# Designing a minibinder against a DUF3263 domain-containing protein

The site on this target, a DUF3263 domain-containing protein from Actinomycetota, posed a problem of mixed chemistry. Its largely helical surface set bulky tryptophans among arginines, lysines and glutamates. A binder had to accommodate both aromatic rings and charged groups, which are costly to strip of water unless they find a partner.

Target sequence: MVSVDDPATEASDLADREQRILAFERQWWKLEGSKEQAIRNEFGFSPTRYYQLLNGLVDRPEALAYDPMTVKRLRRLRANRRRQRTARQLGIQL

Starting minibinder, 92 residues: MEISLEEAKKILKKLLKKLKKAEPEEQDEVFLEILEKLMEILDQDFDEESLAEIVSIFEGYAKFFTKKQAKKLLAILQNQGLEDYVINYFKN

Modelled complex:
Amino acid sequence: MVSVDDPATEASDLADREQRILAFERQWWKLEGSKEQAIRNEFGFSPTRYYQLLNGLVDRPEALAYDPMTVKRLRRLRANRRRQRTARQLGIQL
Amino acid sequence: MEISLEEAKKILKKLLKKLKKAEPEEQDEVFLEILEKLMEILDQDFDEESLAEIVSIFEGYAKFFTKKQAKKLLAILQNQGLEDYVINYFKN
């Protein structure tokens, strides 16, 4: 259980939709079909919209406080993809 | 305390050997056990080198997955940016 007593700014409410997005990132692999189909089924909006919301959510301190392991994993993934894209653009191997 | 790199590899290898020996009706259940453990490992704060070692274990067992299972595993690894550690046997 994550303590809500942290005095910083992020201990307040993470909205229900944001909590559901993080829960989905923990569990989508259990669902039938592609991740993109599961996004449509669970949230009723496009994968493009979902990833816009997810990317913004991952940067928020209250998301980190709510689900630190999921958020840290997602941040690591994004950093790794940025590094790979930069290496391709420079034509070097990092 | 979270599990070590060597413990993670040992657990996954044990589950993969279980999958290899599983009866057809047990196959999907064992596969889900493997995915559950993999996701627990990915939730830990392993560095990328350690994750590469863990993920590369799957390549040695690729022929024991059904096509549906291999596709699901690859989708998970692609979502995590780890697909390059299992390229040849899962990318058909």

All structures and outcomes here were computed rather than measured, so experiments might show something different. Each trial made changes to the binder and was compared with the baseline, the best design up to that point.

1. L42F + F46A left predicted affinity essentially unchanged. The changes added an aromatic ring to helix 2 and removed one from the following loop. Neither the starting design nor this variant could be placed reliably on the target, so there were no contacts to interpret, and the baseline stayed.

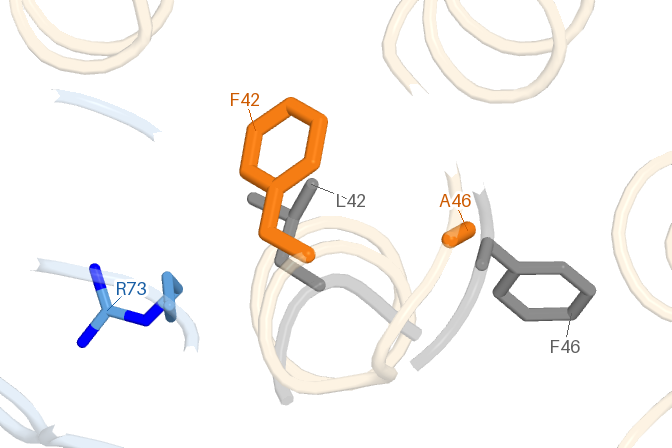
L42F + F46A near target R73, with old side chains in gray, new ones in orange and target residues in blue. These views use one predicted model apiece and draw its polar contacts as dashes; the text follows the consensus of the predictions, so the two can differ.

2. M39S + E48Q was predicted to bind worse and was dropped. It shortened a hydrophobic side chain in helix 2 and neutralized an acid in helix 3. With the binding geometry still uncertain, neither change could be singled out.

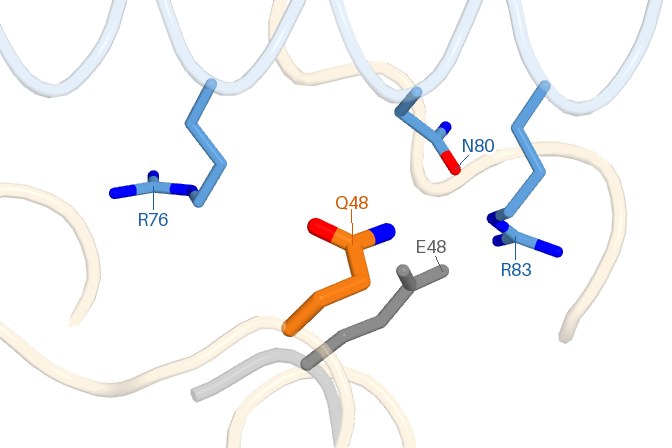
E48Q with target R76, N80 and R83.

3. A75R made no appreciable difference to predicted binding and was not kept. A long, positive side chain replaced a methyl group in helix 4, but the binder still lacked a well-defined position.

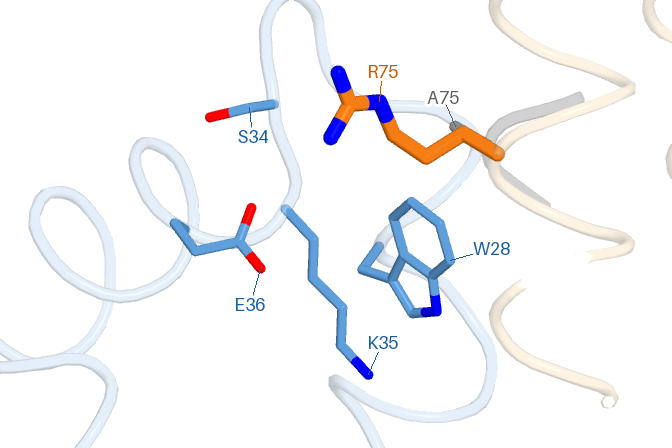
A75R with target W28, S34, K35 and E36.

4. With Q44K + I76V, predicted affinity held level. Adding a positive charge to a loop and trimming a hydrophobic residue in helix 4 produced no trustworthy interface, and both changes were set aside.

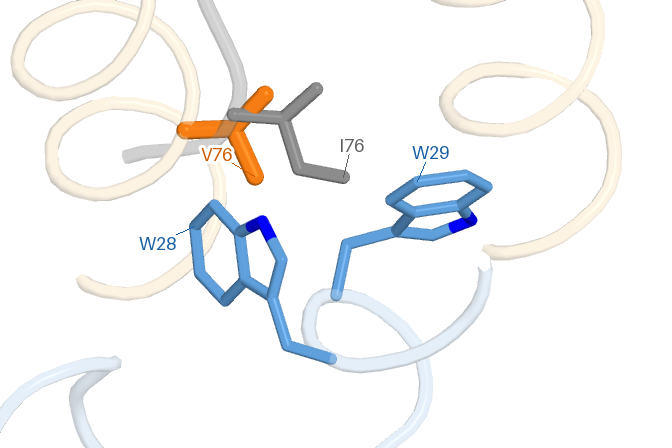
I76V with target W28 and W29.

5. E2V was predicted to bind about as well as the baseline and was not retained. Exchanging an acid for a small hydrophobic residue in the binder's N-terminal loop left its placement unresolved.

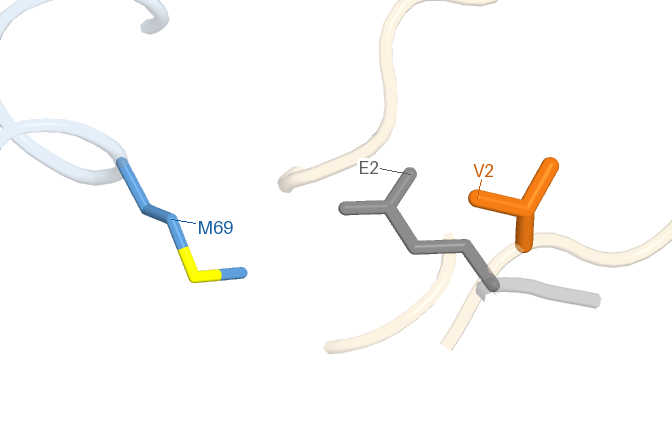
E2V with target M69.

6. E36Q + M39G was predicted to bind more weakly, so the starting design remained the baseline. Helix 2 lost a negative charge and gained a glycine, which tends to destabilize helices. Both trials that removed binder M39 had now fared worse, hinting that the methionine was useful, although neither isolated it or gave reliable contacts.

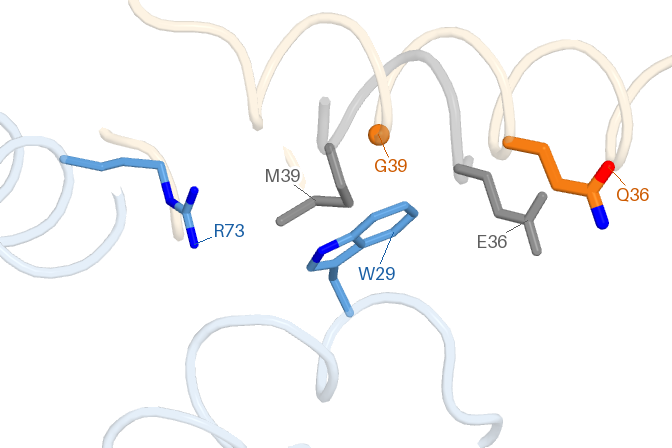
E36Q + M39G with target W29 and R73.

7. N79D was predicted to bind far more tightly and became the baseline. For the first time the binder had a well-defined position, with the new aspartate in helix 4 lying against target W28 and K35 and forming a salt bridge to that lysine. Aspartate is about the size of asparagine, so the gain probably came from its charge. That pairing apparently outweighed any repulsion from nearby target E25.

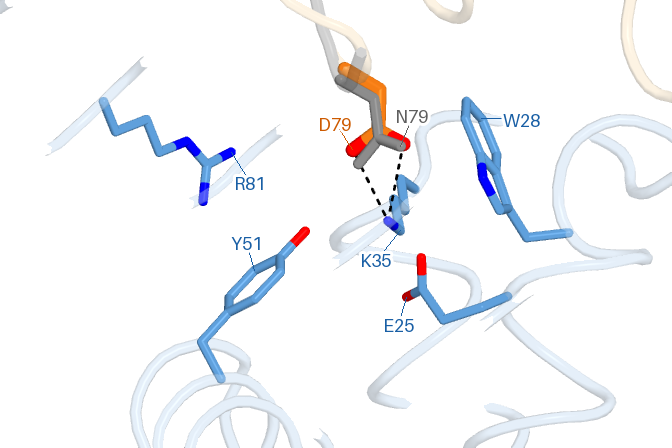
N79D with target E25, W28, K35, Y51 and R81.

8. With L51D, predicted affinity fell, and the leucine stayed. Neither residue at this helix 3 position made lasting contact with the target. Binder K72 gained a hydrogen bond to the backbone of target G33, which did not explain the decline. A charge in place of leucine may have disturbed the binder's own packing.

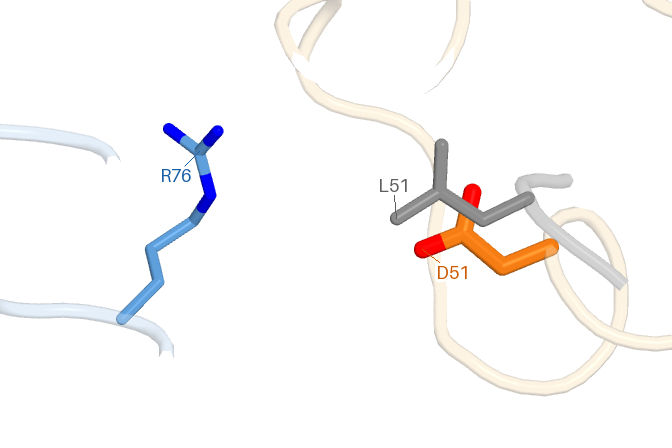
L51D with target R76.

9. L35A + D43Y was predicted to bind much better, and both helix 2 changes were carried forward. Binder residue 35 touched target W29 as either leucine or alanine. Binder D43 had rested against target M69 and formed a salt bridge with R73, whereas the tyrosine lay against target R26, T70 and R73 and hydrogen-bonded to the backbone of E25. Elsewhere, binder M39 reached target R26 and the backbone of binder Q80 gained a hydrogen bond to target R73, while that of binder L42 lost its bond to target R76. An aromatic ring suits the long stems and flat ends of arginines, which plausibly repaid the lost salt bridge, but this trial alone could not divide the credit.

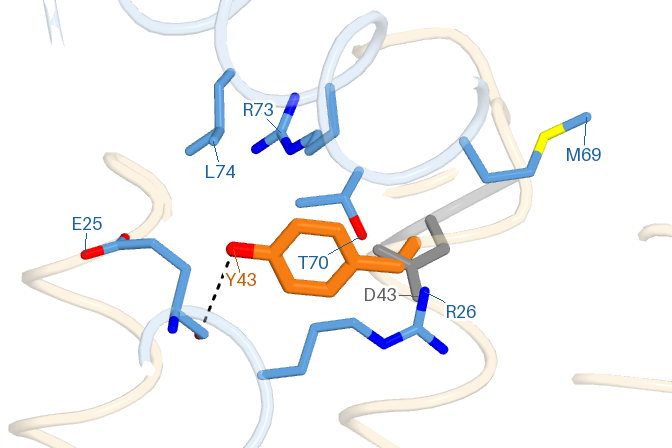
D43Y with target E25, R26, M69, T70, R73 and L74.

10. E23K left predicted binding much as it was and was not adopted. This binder loop position had no persistent target partner with either charge, which probably explained its tolerance of the reversal.

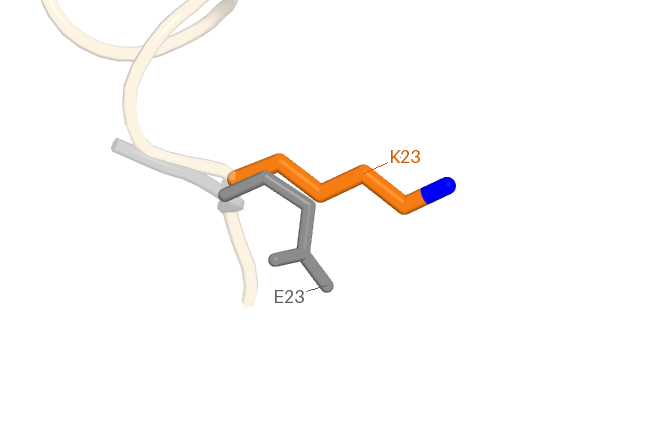
E23K, with no target residue close enough to draw.

11. With E40I, predicted affinity fell sharply, and the change was rejected. Neither side chain engaged the target consistently, so the contacts offered no explanation. The glutamate may have supported helix 2 or contributed longer-range attraction to the positive site.

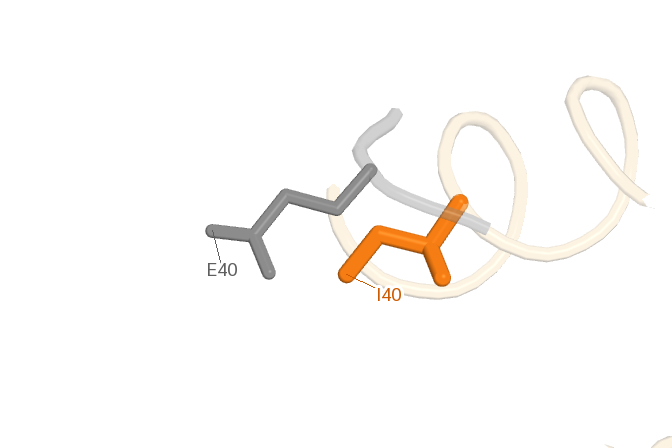
E40I, with no target residue within drawing distance.

12. E49D had little effect on predicted affinity, and the baseline stood. The change shortened a helix 3 side chain while preserving its charge, and neither acid held a steady contact with the target.

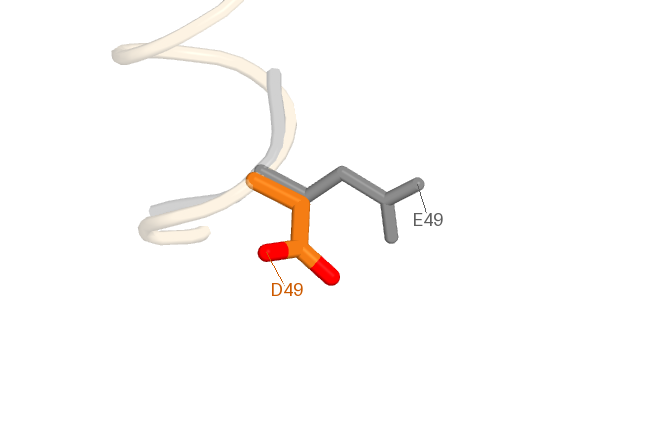
E49D, with no target residue near enough to show.

13. E40I + F46P was predicted to bind far worse and was discarded. Binder residue 40 again had no regular partner, and proline lost the glancing contact of binder F46 with target R76. Binder D45 moved against that arginine, but the salt bridge from binder E36 to target K30 disappeared. So did the packing of binder M39 against target R26 and the backbone hydrogen bond from binder Q80 to target R73. Since E40I was very damaging alone, the proline's share was unclear.

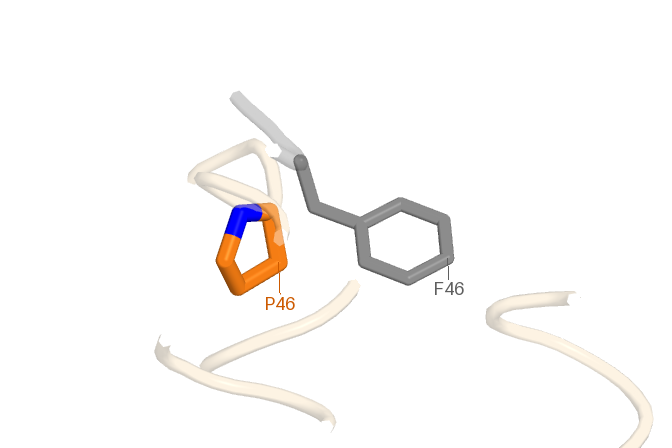
F46P, with no target residue close enough to draw.

14. F46A alone was predicted to bind much more weakly, so the phenylalanine stayed. It had only grazed target R76, yet its removal separated binder M39 from target R26 and binder Y43 from target T70. The backbone of binder Q80 also lost its hydrogen bond to target R73, while that of binder Q78 gained one to target R81. These scattered effects suggested that the ring braced the binder's interface helices. The same change had seemed harmless in trial 1, but there it came with L42F, in a design with no defined interface to lose.

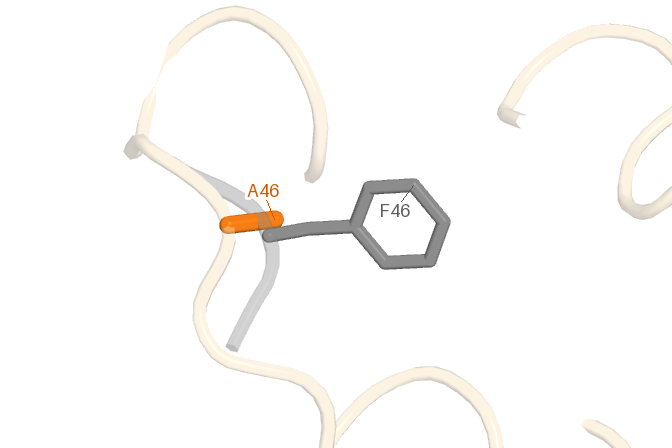
F46A, with the old binder laid onto the new pose and no target residue near enough to show.

15. With Y43N, predicted affinity fell steeply, and tyrosine was retained. Asparagine hydrogen-bonded to target R73 but did not reproduce the ring's packing against target R26, T70 and R73 or its bond to the E25 backbone. The backbone bond from binder Q80 to target R73 also vanished. This single change supported an important role for the tyrosine in trial 9, probably through its broad surface and reach.

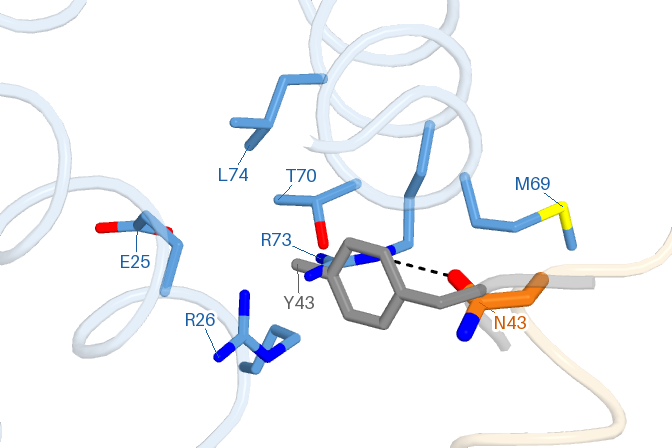
Y43N with target E25, R26, M69, T70, R73 and L74.

16. E48D was predicted to bind about as tightly as the baseline and was not taken up. The shorter acid in helix 3 kept its hydrogen bond to target N80, but lost its packing there and its salt bridge to target R73. Those lost contacts apparently added little.

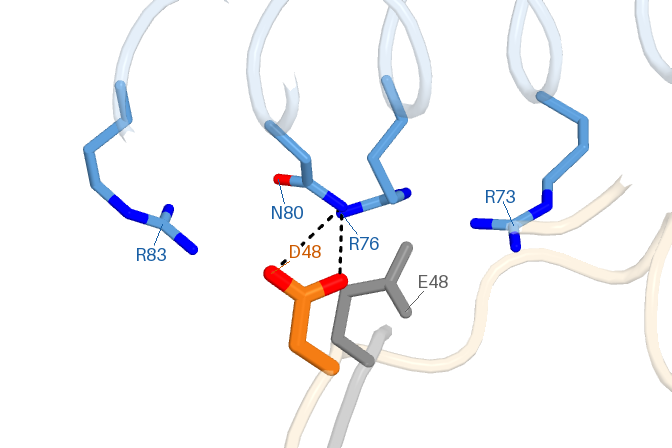
E48D with target R73, R76, N80 and R83.

17. F46P + F90L was predicted to bind far more weakly, leaving the baseline in place. Binder residue 90, in helix 5, had no stable target contact before or after. The light touch of binder F46 on target R76 gave way to packing by binder D45. Binder E36 lost its salt bridge to target K30, and binder M39 and Y43 both parted from target R26. The resemblance to trials 13 and 14 pointed to the loss of F46, although F90L could have contributed.

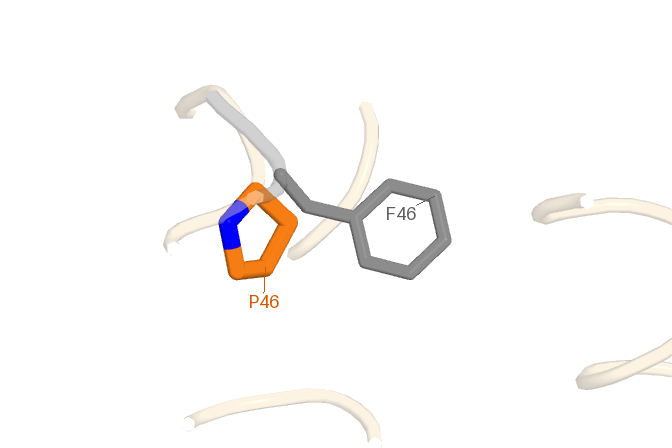
F46P, with the old binder laid onto the new pose and no target residue within drawing distance.

The best design overall was that of trial 9, carrying L35A + D43Y + N79D. It was predicted to bind far more tightly than the start, with a confidently modelled interface.

Final sequence: MEISLEEAKKILKKLLKKLKKAEPEEQDEVFLEIAEKLMEILYQDFDEESLAEIVSIFEGYAKFFTKKQAKKLLAILQDQGLEDYVINYFKN

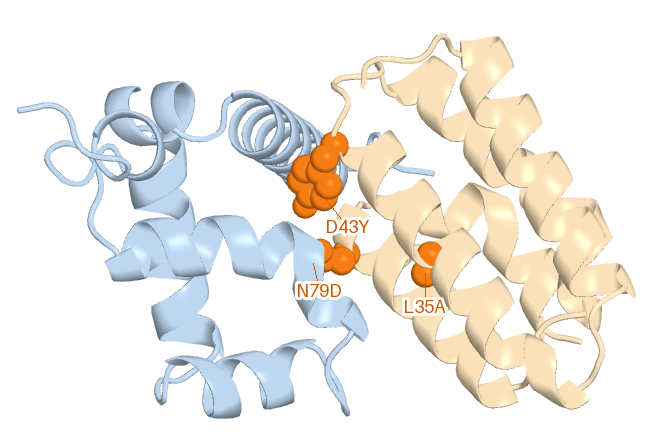
The final complex, with the target in pale blue, the binder in pale orange and side chains that differ from the start as orange spheres.

For this target, the predictions most clearly favored a short acid at binder position 79, paired with target K35 beside W28, and a large aromatic residue able to hydrogen-bond at binder position 43, among target R26, T70 and R73. Around these, binder L32, A35, M39, A75 and I76 gave target W28 and W29 a hydrophobic cover, although their separate contributions were not established. Binder acids E36, D45 and E48 met target K30, R76 and R73, respectively, and either glutamate or aspartate served at position 48. Binder K72 and Q80 added hydrogen bonds.

The predictions disfavored a small polar residue at binder position 43 and, less certainly, the loss of M39. They also favored keeping binder E40, F46 and L51, where isoleucine, alanine and aspartate, respectively, lowered predicted affinity. Having little or no contact with the target did not make a residue safe to change.